A nanobody against a LysR substrate-binding domain

The starting design was a nanobody that sat against a LysR substrate-binding domain-containing protein from Actinomycetes, with its CDR3 running alongside a target strand.

The target sequence: MDDLLATVPGNGARTGIRLGTHPHILLGEWLRLLETELPYRAVDTSLDYSGAVLTHFLANDQVDVVFMGRVADHHAPPLPSGTTERVITIEPCGIALASTHPLASRGRVSLTDLAGETWIPPQGGDDGGTAMLRAACEAAGFTPRFRYAEVDFNSMVGFVAAGFAITLASPTWVPGDGVTVVALSSHSTDCYRVLRWRTATMPTSEIDILHRTYHKLYRSIVQRNTAALRWLADNPDSRPRLLDVPTG

The starting nanobody: QVQLVESGGALVQPGGSLRLSCAASGFTVSDASMRWYRQAPGKEREWVAAILRPGGKKTYEDSVKGRFTISRDDARNTVYLQMNSLKPEDTAVYYCAANTGTRLSGGYGVIQRVHWGQGTQVTVSS

A model of the two together, with the target as the first chain:
Amino acid sequence: MDDLLATVPGNGARTGIRLGTHPHILLGEWLRLLETELPYRAVDTSLDYSGAVLTHFLANDQVDVVFMGRVADHHAPPLPSGTTERVITIEPCGIALASTHPLASRGRVSLTDLAGETWIPPQGGDDGGTAMLRAACEAAGFTPRFRYAEVDFNSMVGFVAAGFAITLASPTWVPGDGVTVVALSSHSTDCYRVLRWRTATMPTSEIDILHRTYHKLYRSIVQRNTAALRWLADNPDSRPRLLDVPTG
Amino acid sequence: QVQLVESGGALVQPGGSLRLSCAASGFTVSDASMRWYRQAPGKEREWVAAILRPGGKKTYEDSVKGRFTISRDDARNTVYLQMNSLKPEDTAVYYCAANTGTRLSGGYGVIQRVHWGQGTQVTVSS
């Protein structure tokens, strides 16, 4: 990965926003929309799949705000002193698997149906998707086998399509090219998408803009995606919850 | 390697005009959001104007609207700030900033960076 160091003059004067985030499908459009909604802020990004690394950046004043995932009952990592968190989206996940997989014709599967499978671990590190998935599988009576970590999205799709592995699929992921998404019957793998920020340095009005712009794009990508719309229509208990910006 | 070089700062009288230039290298200005900021003595740096990618939408801080104009010359890879009806409170070091992006492989991310010039001094004084 190609992480360049931030330049010196703008970071200390709060003329920009240093955003820590994981790579995700909405990021490019989100940064573009933020230019129109926050025209006075230059946005600098620091990318990492690990919520622990992103939160470390926040604690050490390397970023102003973090966008990351976490599990519902586990705050991994802990919030640093002087920071706060807002849950903005709750995403029930499905399972991406080869279209030729025996389970691809089912509408829903349980975690126990997946006990023999090889997994690509979720791209979000141990503090988000991987730890949650391991715990959920162990509660269901098995230990998942993880392989093919650190693959990029296109490689992941290829491995899944070829039948080498399965993975969790968010509602924004568009199936195709030999991959089918099936619903998961439990919510033990739900992902909470959160904003974390340092309260002294990020105005709540700008956090509200990040929240609203992310949701605008979330709705838009789902509406533009016939396969996602069809999947969500067939799986209403797997619909994401887009939590409103707090009033007041 | 990205470089931004501001020029055109000078001493001018109130009511005067000045044009700042920001010559860019290492990227194409039409592929970036370009902004002007200024920092007066003893004050925090503040935003002045932006010309945004794509489409070239221009936006301004309220106190400069109607007096300042940002523009872009793609052939010269340069951004300008035309400053008219200058006031003593416009006295500052003016900085050009570029917000560039590089797509990550796989389509799931972009690295966005802010690059700064060294600044050019504008002084409005009788």

Numbering here is sequential along each chain. CDR3 followed the target's A42 to L47, CDR1 and CDR2 faced the helix carrying R32 and E35, and the framework rested on loops around T15 and Y40. All structures and outcomes were computed from predicted interfaces, and none was measured. Every changed residue belonged to the nanobody, and the partners it touched belonged to the target.

The first mutant combined R to V at position 35, Y to L at 108 and Q to G at 112. R35 had hydrogen-bonded to the target's P39 and R41 backbone, Y108 had lain against H24, I25 and F153, and Q112 had touched L31, V43 and T45. With these changes applied, binding was presumably much reduced. No reliable pose emerged, and no single change could be blamed.

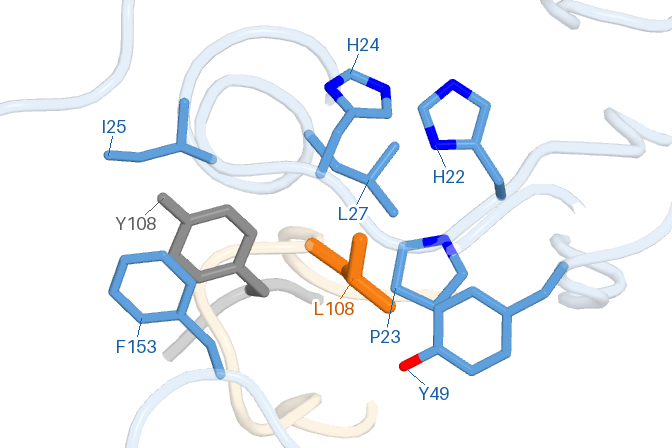
Y to L at 108, overlaid on the earlier pose, with the old side chain gray, the new one orange and target residues including H24, I25 and F153 blue. Throughout, dashed lines are the polar contacts of just the one model drawn; the text counts only contacts that most of the models share.

Next came R to D at position 35, T to G at 59 and Y to D at 108, replacing the same arginine and tyrosine along with a threonine that touched P39. Predicted binding fell steeply, leaving no dependable pose. One possible cause was that aspartate could not donate arginine's hydrogen bonds.

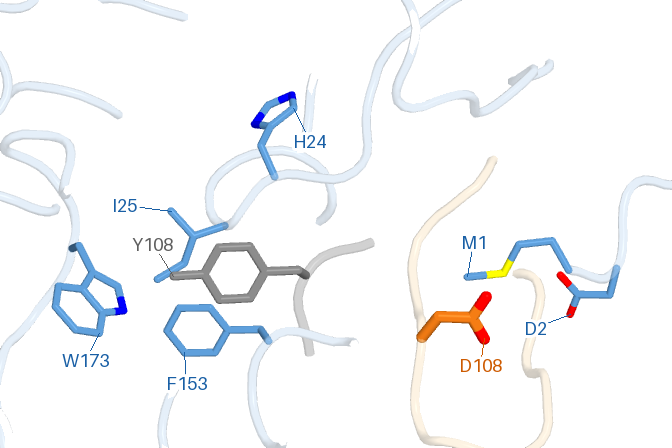
Y to D at 108, overlaid on the earlier pose near target H24, I25 and F153.

Then R to I at position 35 was tried alone, at the residue that bonded to the P39 and R41 backbone and leaned on A42. This was expected to make binding far weaker. The nanobody had no clear placement, probably because isoleucine offered nothing to the loop's backbone carbonyls.

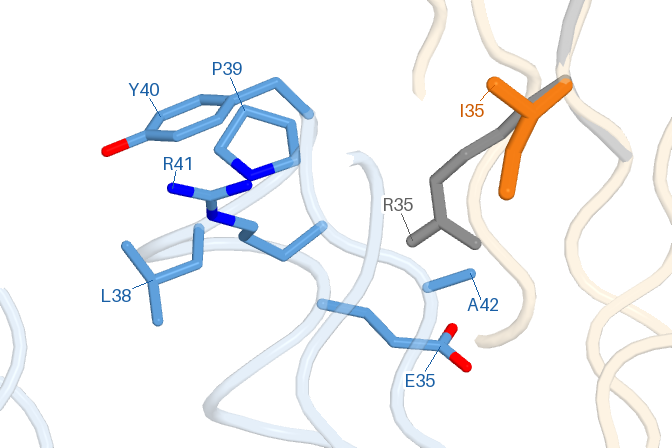
R to I at 35, overlaid on the earlier pose near target P39, R41 and A42.

Another mutant paired L to D at position 52 with S to F at 105. L52 had rested on E35 and T36, while S105 had no steady partner. The nanobody was expected to bind far less tightly. Its pose was uncertain, though an acid beside the target's E35 could have been repelled.

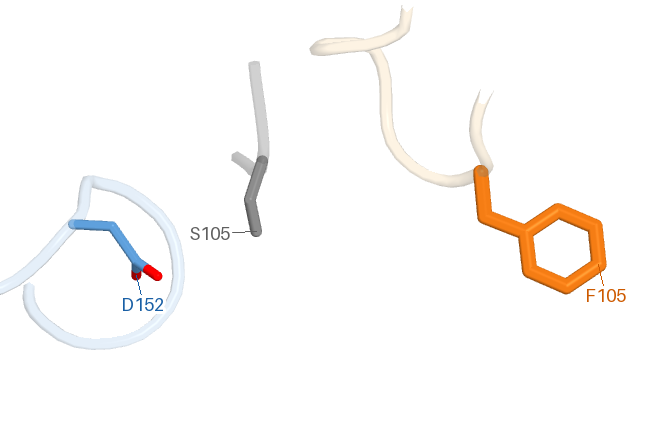
S to F at 105, overlaid on the earlier pose near target D152.

N to D at position 99 came with Q to A at 112. Both original residues had hydrogen-bonded to the backbone of V43. With this pair applied, modelled binding was greatly reduced, and no pose could be trusted. Losing the amide donor at 99 was a plausible, unproven cause.

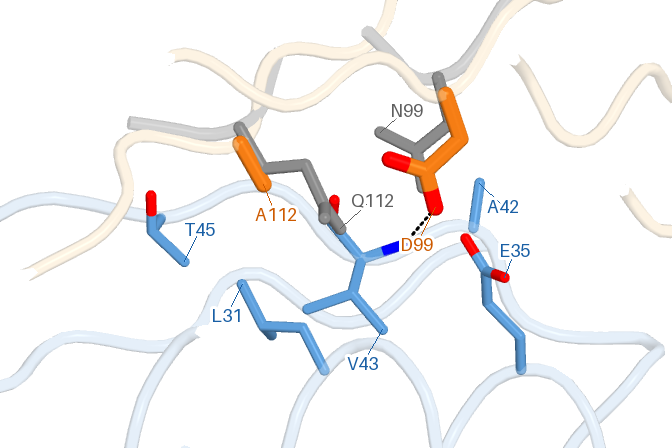
N to D at 99 and Q to A at 112, near target L31, A42 and V43.

N to Y at position 99 replaced only the asparagine touching A42 and V43. Computed binding went down sharply. There was no convincing pose, perhaps because a large ring could not fit where a small amide had met the strand.

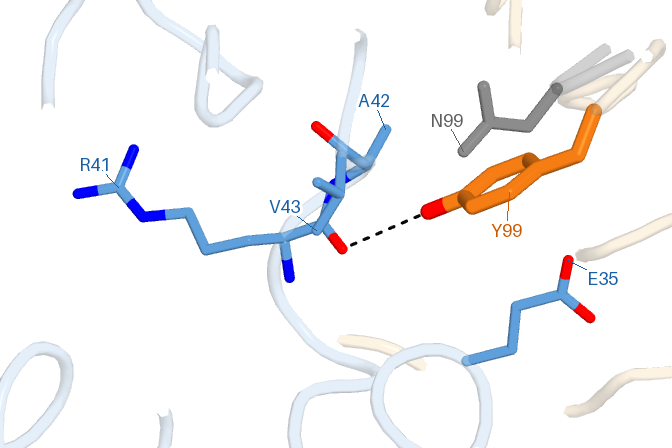
N to Y at 99, beside target A42 and V43.

Still working from the start, the next mutant carried P to D at position 54 and Q to A at 112. P54 had touched R32, and the Q112 side chain had reached L31 and V43. Adding these was predicted to make binding tighter, and this became the best design so far. D54 formed a salt bridge with R32, while A112 kept the backbone bonds to T45. The nanobody's S33 and R45 each lost a hydrogen bond. The new charge pair was a likely benefit, although neither change was tested alone.

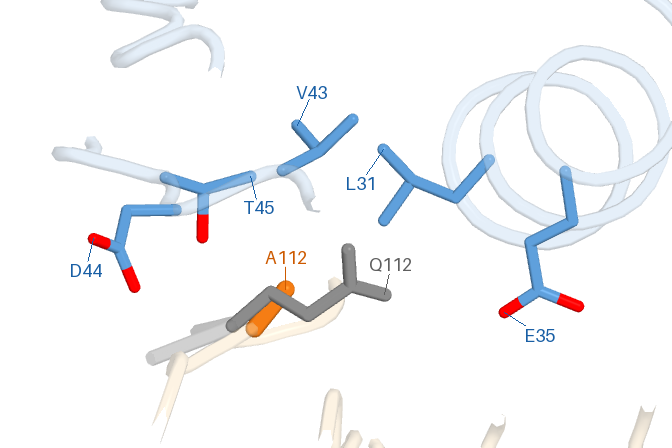
Q to A at 112, beside target L31, V43 and T45.

Onto that design went G to L at position 101, S to G at 105 and G to D at 109. Of the old residues, only G109 had even grazed the target, at H24 and L27. The nanobody was expected to bind more tightly, and all three changes were carried forward. L101 settled against L31, G105 brushed N154 and D109 touched P23. Hydrophobic contact between the two leucines may have helped.

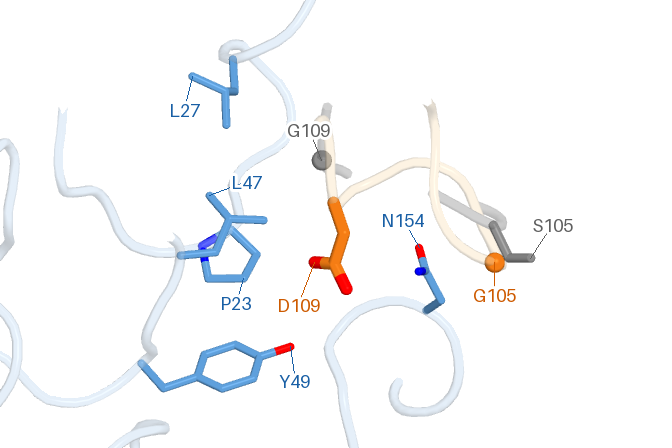
G to D at 109 and S to G at 105, near target P23, L47 and N154.

A to K at position 112 then altered the residue whose backbone paired with T45. With lysine there, binding was presumably much reduced. No reliable pose remained, suggesting that a long, positive side chain suited the space near the target's L31 poorly.

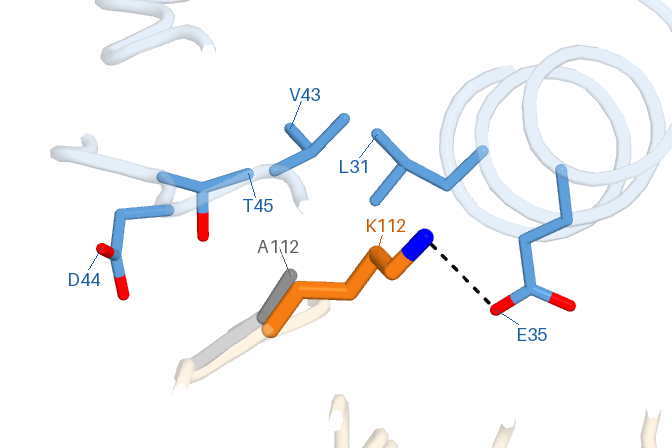
A to K at 112, near target L31, D44 and T45.

The following mutant joined G to L at position 106, which had skimmed N154, with A to G at 112, opposite T45. Predicted binding went down. L106 still only skimmed N154 and G112 kept its backbone bonds, but the nanobody's Y108 lost its packing against H24. Glycine may have loosened the paired strand, or leucine may have strained the loop.

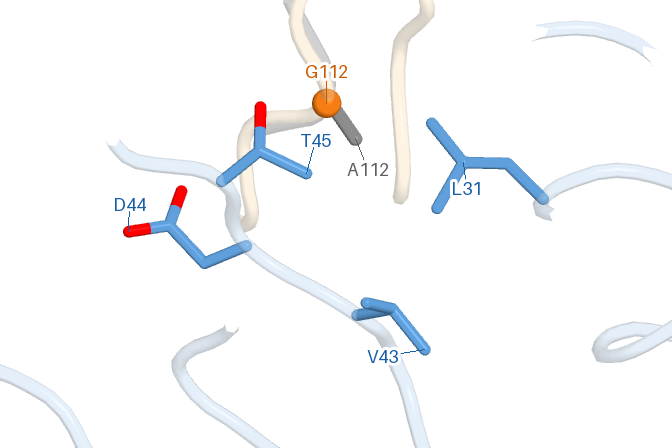
A to G at 112, beside target V43, D44 and T45.

Next were L to Q at position 101, Y to R at 108 and R to Y at 113. L101 had touched L31, Y108 had covered P23, H24, I25 and F153 and bonded to W173, and R113 had bonded to the T45 backbone. Together these were expected to make binding weaker. Q101 still met L31, but R108 kept only F153, and Y113 merely grazed V43 and D44. The lost bond to T45 or the more polar contact with L31 could have contributed.

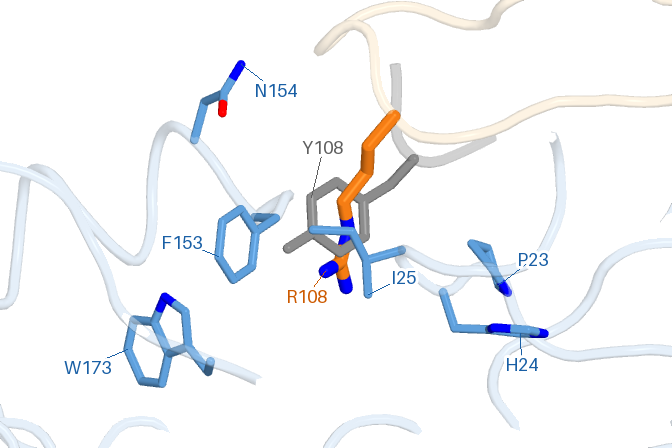
Y to R at 108, near target H24, F153 and W173.

Another combination was N to W at position 99, V to H at 110 and R to V at 113. N99 and R113 had bonded to the strand's backbone, and V110 had nestled against L27, G28 and L31. The nanobody was expected to bind much less tightly, and it had no settled pose. Bulk at 99 was again a suspect.

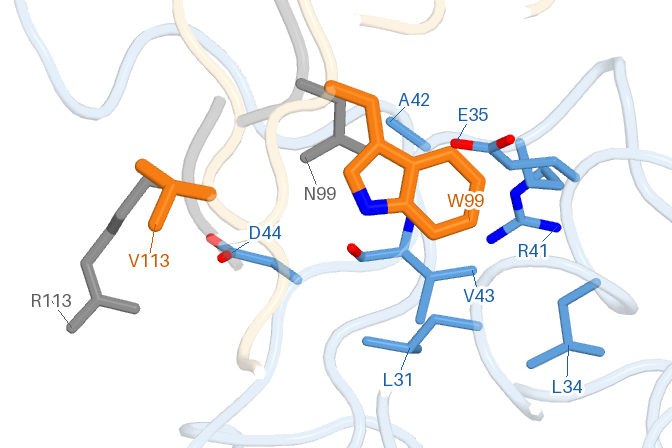
N to W at 99 and R to V at 113, near target A42, V43 and D44.

Then came L to I at position 101, G to S at 105 and Y to F at 108, at residues facing L31, N154 and the H24 loop respectively. With these applied, modelled binding was roughly maintained, and the best design so far stayed in place. I101 still met L31, and S105 had no steady partner. F108 kept H24, I25 and F153 without the W173 bond, while the nanobody's S33 regained its bond to E35. Similar side chains apparently did similar work.

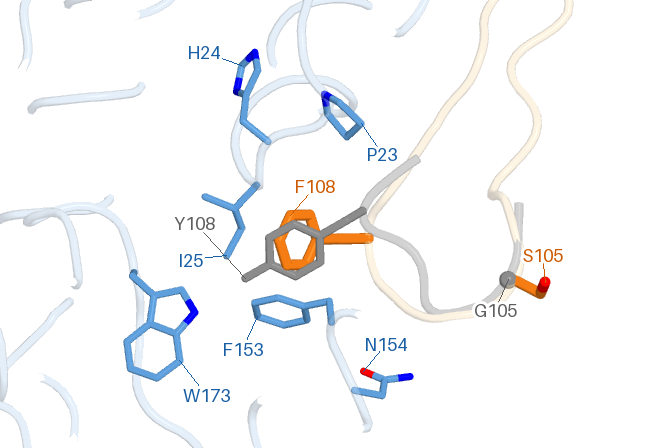
Y to F at 108 and G to S at 105, near target H24, F153 and N154.

Y to D at position 108, made alone, replaced the tyrosine that spanned P23, H24, I25, F153 and W173. Predicted binding stayed about level, and the change was not kept. D108 touched only P23 and H24. The contacts did not explain this tolerance, which suggested that the earlier losses involving 108 owed more to the accompanying changes.

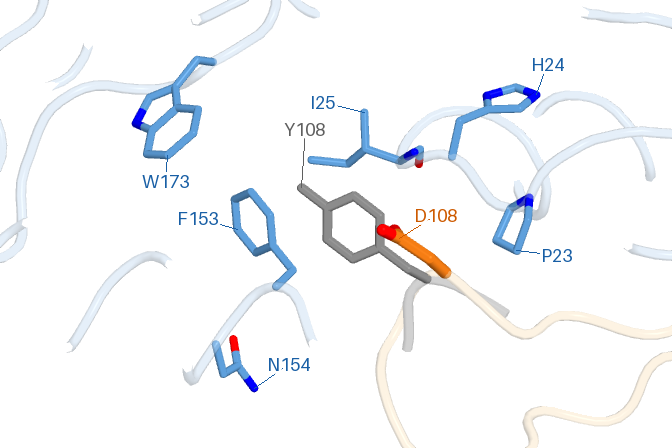
Y to D at 108, near target P23, H24 and F153.

S to K at position 33 was paired with T to L at 59. S33 had sat against E35, and T59 had lightly touched P39. Adding these was predicted to make binding far weaker, with no trustworthy pose. Lysine's charge complemented E35, but there may have been too little room for it, and the leucine's part was unresolved.

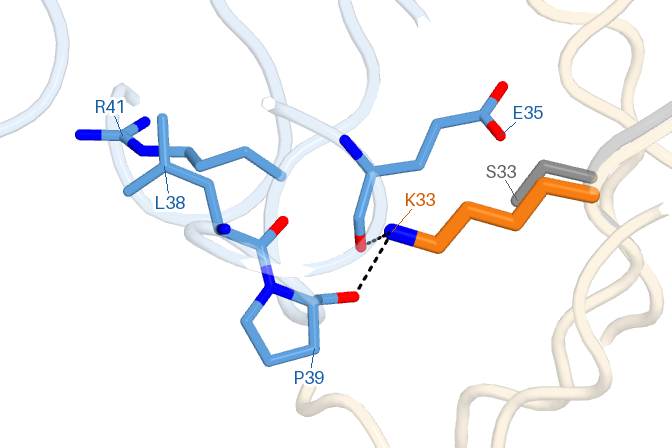
S to K at 33, near target E35, L38 and P39.

D to G at position 109 removed a side chain lying against P23. With glycine restored, the nanobody was expected to bind more tightly, and the change was kept. G109 only brushed P23 and L47, so the gain perhaps came from backbone freedom or from removing an unpaired charge.

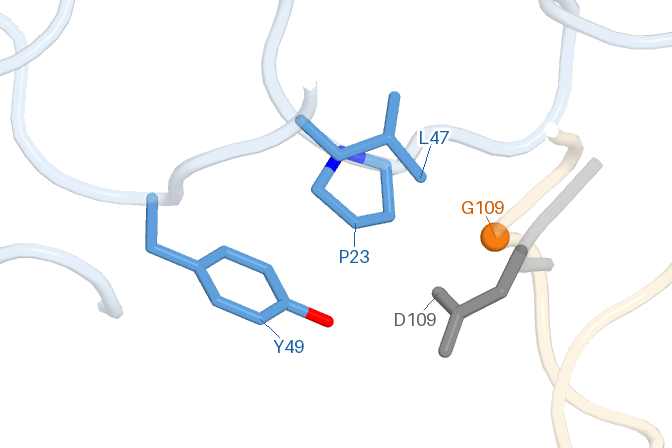
D to G at 109, near target P23, L47 and Y49.

That mutant was the best overall, with predicted binding far better than the start's. It differed from the start by D54, L101, G105 and A112.

Its sequence: QVQLVESGGALVQPGGSLRLSCAASGFTVSDASMRWYRQAPGKEREWVAAILRDGGKKTYEDSVKGRFTISRDDARNTVYLQMNSLKPEDTAVYYCAANTLTRLGGGYGVIARVHWGQGTQVTVSS

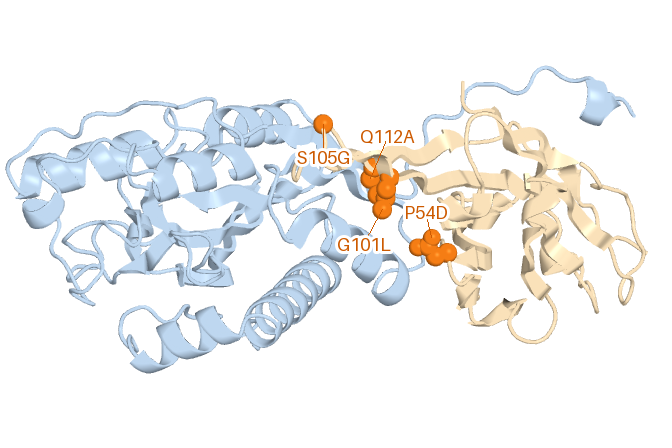
The final complex, with the target pale blue, the nanobody pale orange and side chains that differ from the start as orange spheres.

Taken together, the predictions favored a binder that met the target's exposed backbone from P39 to T45. That meant hydrogen-bond donors, arginine at 35 and asparagine at 99, with backbone pairing through a compact alanine at 112 and possibly help from arginine at 113. On evidence from combined changes, they also favored an acid at 54 facing the target's R32 and an aliphatic residue at 101 against its L31. Glycine beat aspartate at 109, while 108 was tolerant despite its broad contacts. The predictions argued against isoleucine at 35, large rings at 99 and lysine at 112, and, less certainly, against an acid at 52 or a long side chain at 33.